# Tuning a helical minibinder against a bacterial ferredoxin

The target was a bacterial 4Fe-4S ferredoxin, or possibly one domain of it: MAKPILKAHKIRSDWCKGCGICVEFCPKKVLELDEFERAVAARLPDCICCRLCELRCPDLAIEVECK

The starting design was an 81-residue minibinder: SPAEEFSNKLYEFIYRINKKLEEDPKVQEAMMNFRDEVKEIMREVEEESKKEGLSDKEIKDKVMEEASEKGLLEKLQKAVQ

Computed backbone of the complex, before any changes:
């Protein structure tokens, strides 16, 4: 069984304002807000490389690279 | 500031199209094209920041300013209408 290959998942925490959009709409619940209300990728192995968090981030803080 | 104005407009636009982003392939394609163009700007700005030592805030502002100058949000809005 082949899995999508996540090449990079980067979150620029200094750009993130904690809106929570990416957390709310991640289909696999990969993302969380940490104690500082910044987005973190808590469960990267569950990522399906849909790129929706990257597309939805109004602060442009998330970059996803997949193969 | 141009950066702040662009950021506010982008925020409201994303809020407006959020449901369509999952349901409409044309909206997804338009957003992917927009994000790809922003990535190119990010690459260029980050190369400049290595020479000048810009802060993360300054880098973000330059990216937003250049995206605004290139009319990227207007292009995106037309693509989803």
């Amino acid at each position: 069984m082949a899995k999508p290959i996540l090449k990079a998942h980067k979150i620029r925490s200094d750009w993130c304002k904690g809106c929570g959009i990416c957390v709310e709409f991640c289909p696999k619940k990969v993302l969380e807000l940490d104690e500082f209300e910044r987005a973190v990728a808590a469960r990267l192995p569950d990522c399906i490389c849909c790129r929706l968090c990257e597309l939805r981030c109004p602060d442009l803080a998330i970059e996803v690279e997949c193969k | 500031s141009p950066a702040e104005e662009f950021s506010n407009k982008l925020y409201e636009f994303i809020y407006r199209i959020n449901k369509k982003l999952e349901e409409d392939p044309k909206v997804q394609e338009a957003m992917m094209n927009f994000r790809d163009e922003v990535k190119e700007i990010m690459r260029e700005v980050e190369e400049e920041s290595k020479k000048e030592g810009l802060s993360d805030k300054e880098i973000k502002d330059k990216v937003m300013e250049e995206a605004s100058e290139k009319g990227l949000l207007e292009k995106l809005q037309k693509a989803v209408q």

The site combined nonpolar target residues, including W15, F25, L55, P58 and L60, with charged ones such as R12, E54, R56 and D59. Binder helix 1 lay along target R56 and P58, helix 2 crossed target L55 and L60, and helix 3 met target W15 and D59.

All structures and binding effects here were computed, not measured. Each variant was built on the best design so far, called the baseline. Residues belong to the binder unless labelled as the target's.

## 1. L10I/K60A

Once L10I/K60A was in place, the binder was predicted to bind more loosely. I10 still touched target P58 but no longer reached target L60. A60 lost the lysine's salt bridge to target D59 and its hydrogen bond to the backbone of target W15. Either mutation could have been responsible.

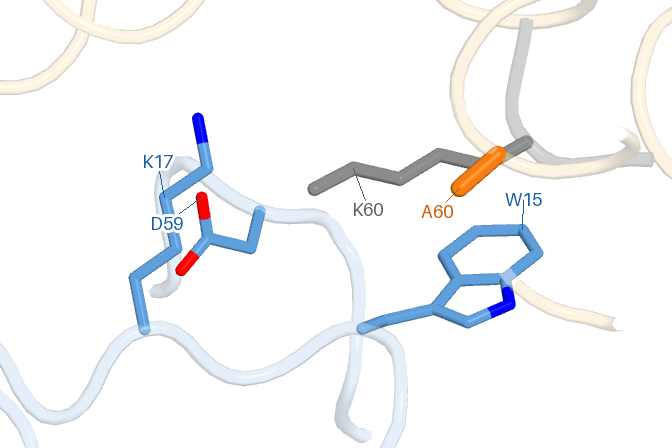
K60A beside target W15, K17 and D59, with the old side chain gray, the new one orange and target residues blue. These views use one predicted model apiece and draw its polar contacts as dashes; the text goes by what most predictions agree on, which may be fewer bonds.

## 2. S7K/N18P/L21G

After S7K/N18P/L21G, the modelled binder held on about as tightly as the baseline. P18 lost contact with target F25, and G21 gave up the leucine's packing against target L52, L55 and R56. A new salt bridge from K7 to target D59 may have compensated.

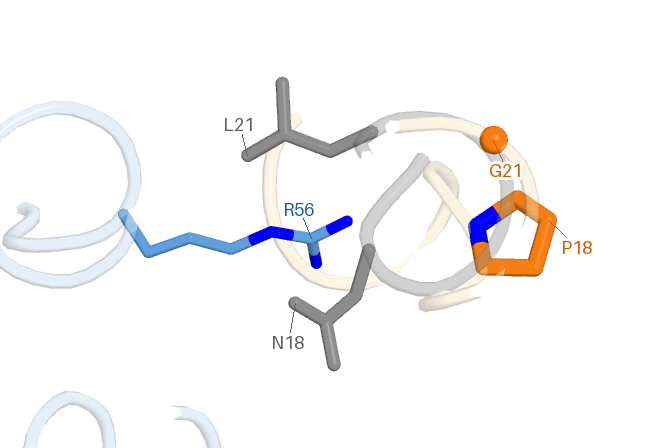
N18P and L21G near target R56, with the old binder laid onto the new pose.

## 3. V38F/M42W

The predicted binding outlook for V38F/M42W was negative. F38 still met target L60, and W42 touched target R12 as well as W15. However, hydrogen bonds involving N18 and R35 disappeared, suggesting that the added bulk disturbed the fit elsewhere.

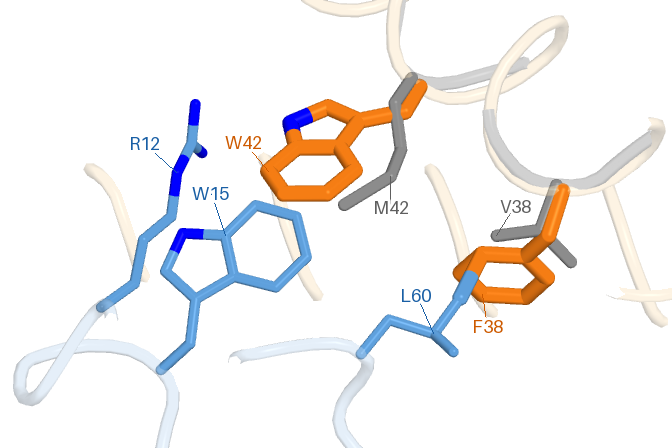
V38F and M42W near target R12, W15 and L60, with the old binder laid onto the new pose.

## 4. R35Y/D36E

In the predictions, R35Y/D36E seemed to bind about as strongly as the baseline. Y35 preserved the arginine's packing against target E54, L55 and L60 and its hydrogen bond to the backbone of target I62. Salt bridges to target R51 and E54 vanished with no evident net cost.

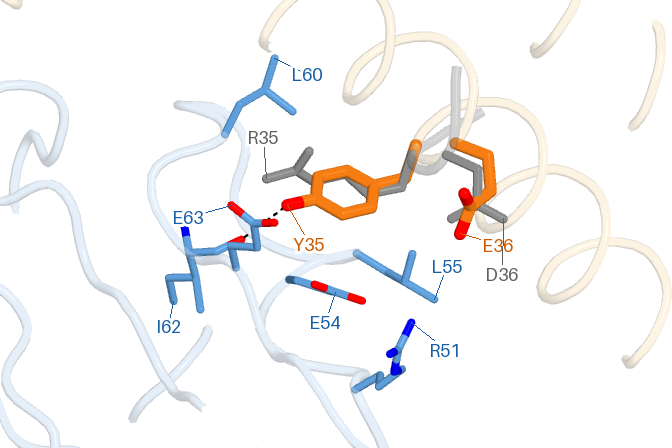
R35Y and D36E among target R51, E54, L55, L60 and I62.

## 5. S7N/N18S

Introducing S7N/N18S was predicted to leave binding intact. Where serine had only grazed target P58, N7 hydrogen-bonded to that residue's backbone and to target K17 and D59. The shorter S18 lost contact with target F25 and a hydrogen bond to target R56, so the effects may have cancelled.

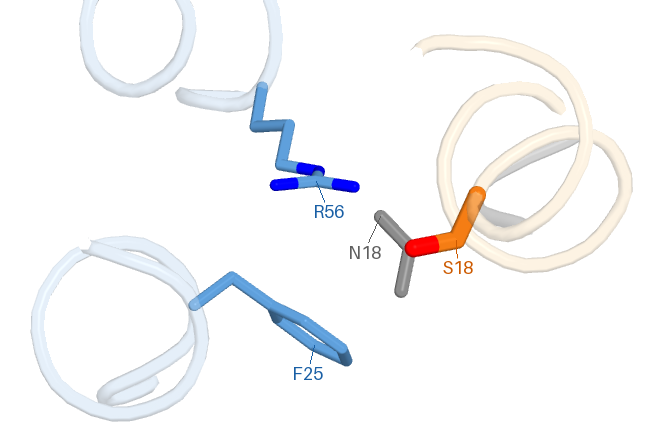
N18S beside target F25 and R56.

## 6. N18T/E22T

With N18T/E22T in place, the binder was predicted to bind more tightly, and this became the baseline. T18, offering both a methyl and a hydroxyl, kept the packing against target F25 and hydrogen bonding to target R56. T22 replaced a salt bridge to that arginine with a hydrogen bond. These contacts did not readily explain the gain.

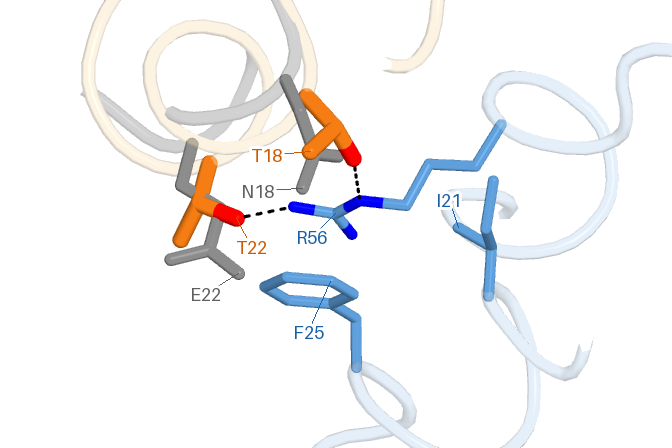
N18T and E22T near target I21, F25 and R56.

## 7. S7H/Q28L/S68A

After S7H/Q28L/S68A, the modelled binder held on more tightly than the baseline, and all three mutations were carried forward. H7 rested against target K17, which serine had only brushed, and hydrogen-bonded to target D59. L28 made only glancing contact and A68 had no lasting partner. Histidine was thus a plausible contributor, though it was not tested alone.

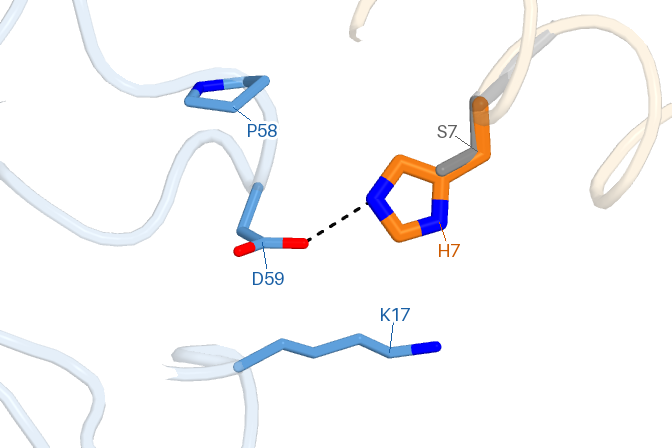
S7H beside target K17, P58 and D59.

## 8. K50E/D56P

The computed outlook for K50E/D56P was neutral. P56 removed a negative charge near target D14 and kept the backbone hydrogen bond to target W15, while position 50 stayed off the interface. Relieving the apparent repulsion brought no net benefit.

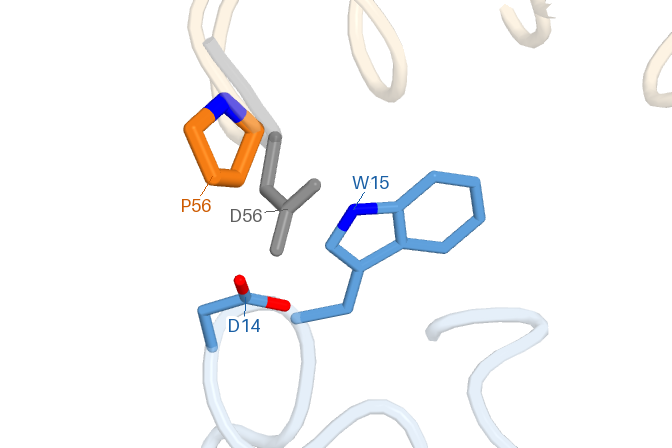
D56P beside target D14 and W15.

## 9. T18E/K39M

The T18E/K39M variant was predicted to bind far less strongly than the baseline. E18 lost threonine's side-chain hydrogen bond to target R56 and formed no salt bridge in return, despite the opposite charges. M39 exchanged a salt bridge to target E54 for packing against target E63. Y11 also let go of target D59, so the damage may have had several sources.

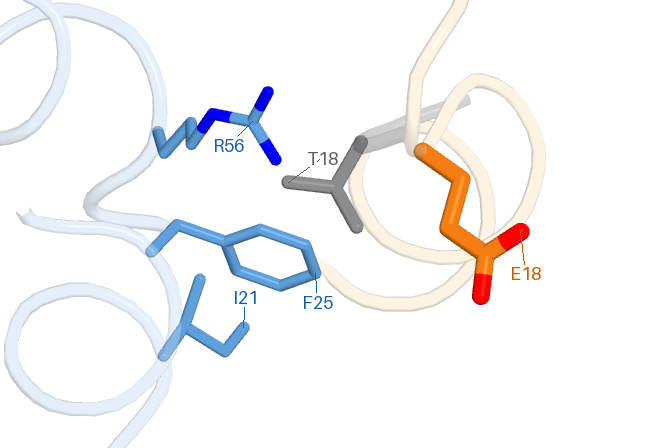
T18E near target I21, F25 and R56.

## 10. L10Q/V38F/I59R

Introducing L10Q/V38F/I59R sharply lowered predicted binding. Q10 gained a hydrogen bond to the backbone of target P58 but lost target L60, which position 38 still touched. R59 scarcely reached target W15, where isoleucine had packed. Placing polar groups at two hydrophobic contacts probably hurt, though F38 may have contributed.

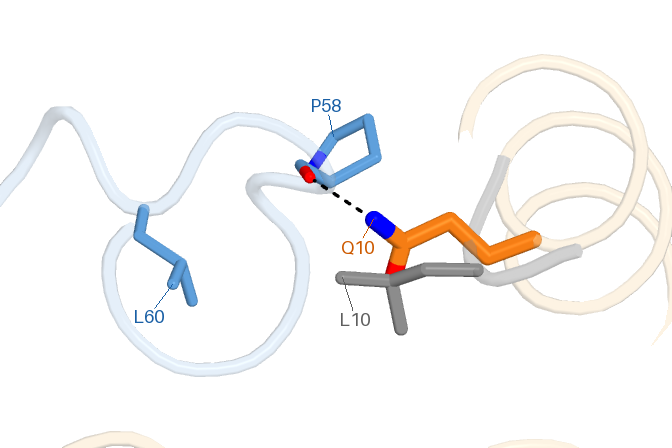
L10Q beside target P58 and L60.

## 11. E29K/D56P

Once E29K/D56P was made, the binder was expected to bind as before. Position 29 had no stable target contact with either side chain, and P56 again kept the backbone bond to target W15. Y11 lost its hold on target D59 here too, suggesting that this loss alone did not explain variant 9.

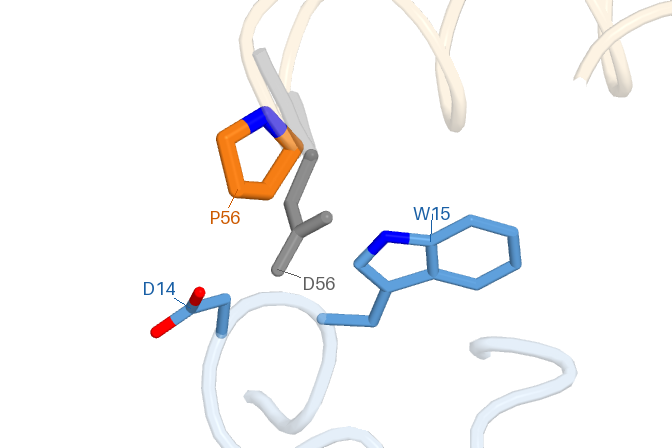
D56P with target D14 and W15.

## 12. E40P/E52K

After E40P/E52K, the modelled binder held on more tightly, making this the new baseline. Neither position steadily touched the target before or after. Elsewhere, R35 gained packing against target L60 and a hydrogen bond to the backbone of target E54, while V38 and K39 lost contacts. Proline may have adjusted helix 2, but the cause remained unclear.

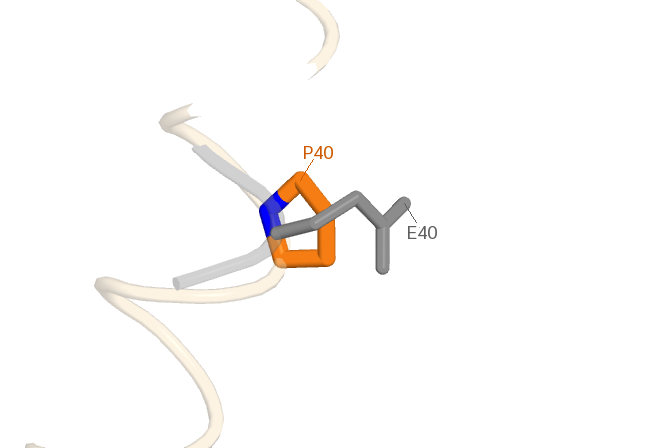
E40P, with no target residue close enough to draw.

## 13. N8K/E69R/K70L

The predicted outlook for N8K/E69R/K70L was neutral. None of these positions engaged the target with either its old or its new side chain, consistent with the unchanged result.

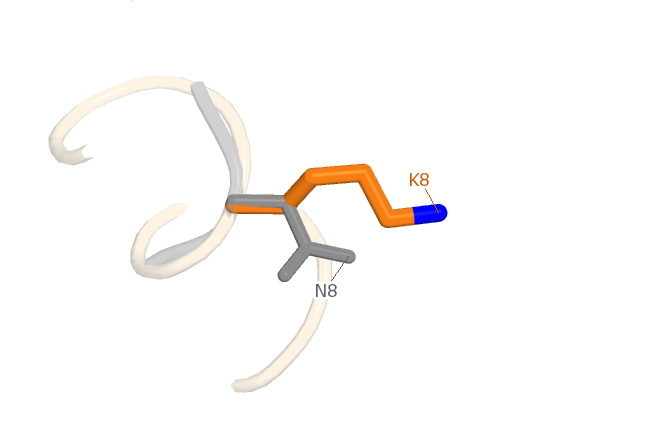
N8K, with no target residue near enough to show.

## 14. Y15M/D56P

In the model, Y15M/D56P seemed to bind about as strongly as the baseline. M15 took over tyrosine's packing against target I21, suggesting that this contact did not require a ring. P56 once more preserved the backbone bond to target W15.

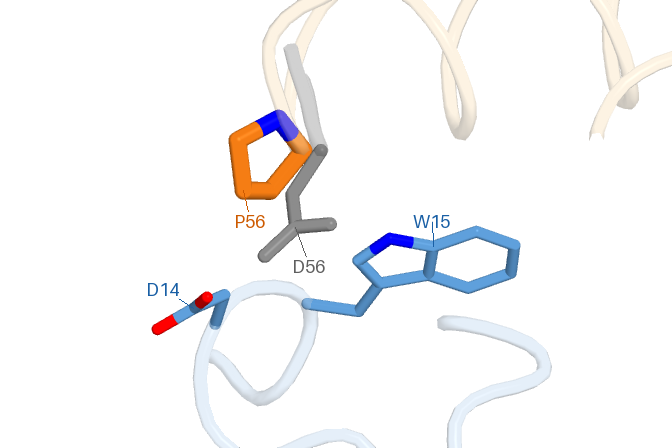
D56P next to target D14 and W15.

## 15. I14Q/T18N

Introducing I14Q/T18N lowered predicted binding. Q14 hydrogen-bonded to the backbone of target L55 but lost isoleucine's packing against target R56. N18 kept its hydrogen bonds to that arginine but no longer touched target F25. The new polar contact apparently could not repay the lost packing.

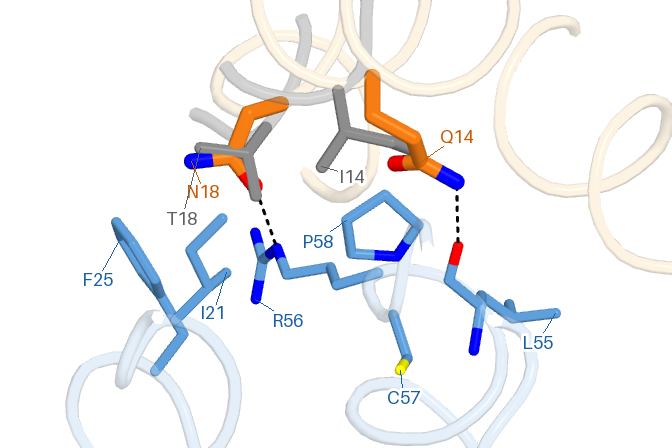
I14Q and T18N among target F25, L55, R56 and P58.

## 16. I17V/D56P

With I17V/D56P in place, the binder was predicted to bind as before. Neither isoleucine nor valine at position 17 made lasting target contact, and P56 behaved as it had earlier. Across four pairings, removing the charge near target D14 had given no advantage.

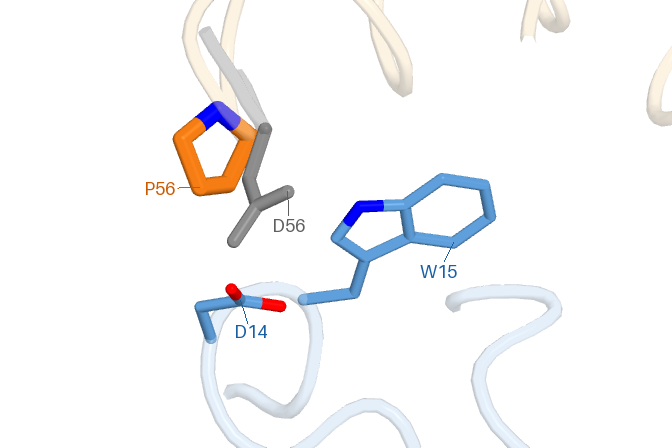
D56P alongside target D14 and W15.

## 17. L21Q/K60V

After L21Q/K60V, the binder was predicted to hold on far more loosely than the baseline. It could not be placed reliably on the target, so its new contacts were unknown. L21 had packed against target L52 and R56, while K60 had made polar bonds to target W15 and D59 that a valine side chain cannot supply.

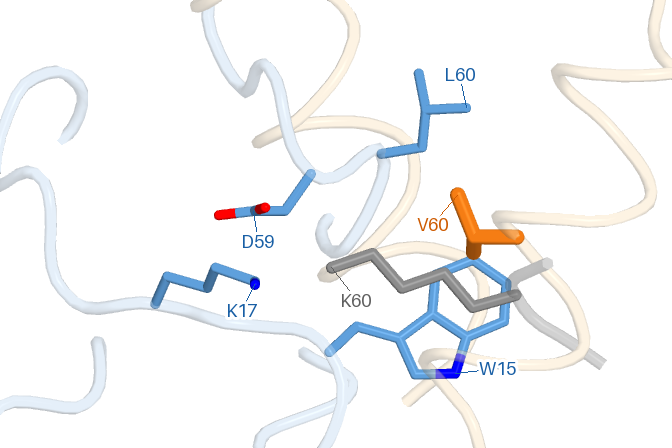
K60V near target W15, K17, D59 and L60, with the variant laid onto the earlier design's pose.

## 18. H7M/K60R

The computed outlook for H7M/K60R was negative. M7 stayed against target K17 but lost the hydrogen bond to target D59. Although still positive, R60 reproduced neither lysine's salt bridge to target D59 nor its bond to the backbone of target W15. Geometry therefore seemed to matter alongside charge.

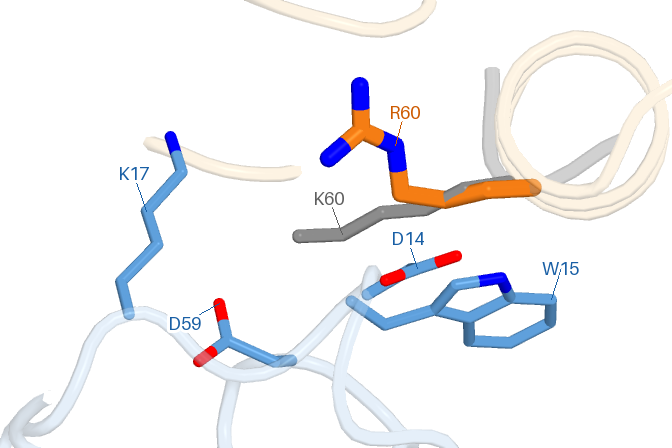
K60R near target D14, W15, K17 and D59.

## The final design

The best design was variant 12, which carried S7H/N18T/E22T/Q28L/E40P/E52K/S68A. It had a confidently modelled interface and was predicted to bind far better than the start.

Its sequence was: SPAEEFHNKLYEFIYRITKKLTEDPKVLEAMMNFRDEVKPIMREVEEESKKKGLSDKEIKDKVMEEAAEKGLLEKLQKAVQ

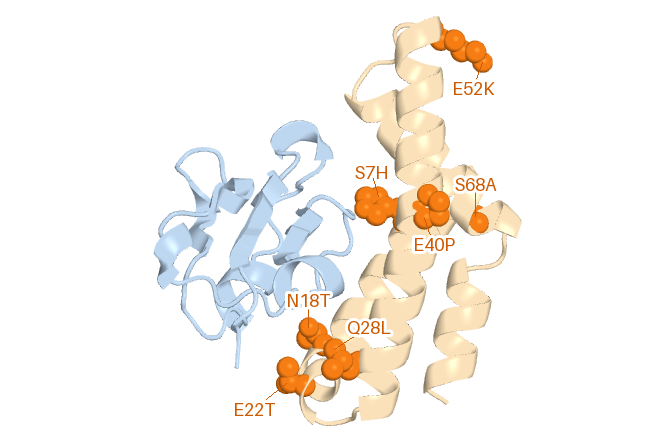
The final complex, with the target pale blue, the binder pale orange and side chains that differ from the start as orange spheres.

## What this target wants from a binder

Because mutations always came in groups, preferences at single positions remain inferences. On helix 1, the predictions favored hydrophobic L10 and I14 around target P58, a hydrogen-bonding residue such as H7 facing target D59, and the T18/T22 pair near target F25, L52 and R56.

On helix 2, M31 and M32 covered target L55, and M42 met target W15. Position 35 accepted arginine or tyrosine, both able to pack while bonding to the target backbone. On helix 3, the predictions favored hydrophobic I59 against target W15 and lysine at position 60, linking target W15 and D59. Every variant that replaced this lysine fared worse.

The predictions also argued against combinations with polar replacements at positions 10, 14 and 59, bulky aromatics at 38 and 42, or T18E with K39M. They favored preserving the nonpolar packing together with well-placed hydrogen bonds around it.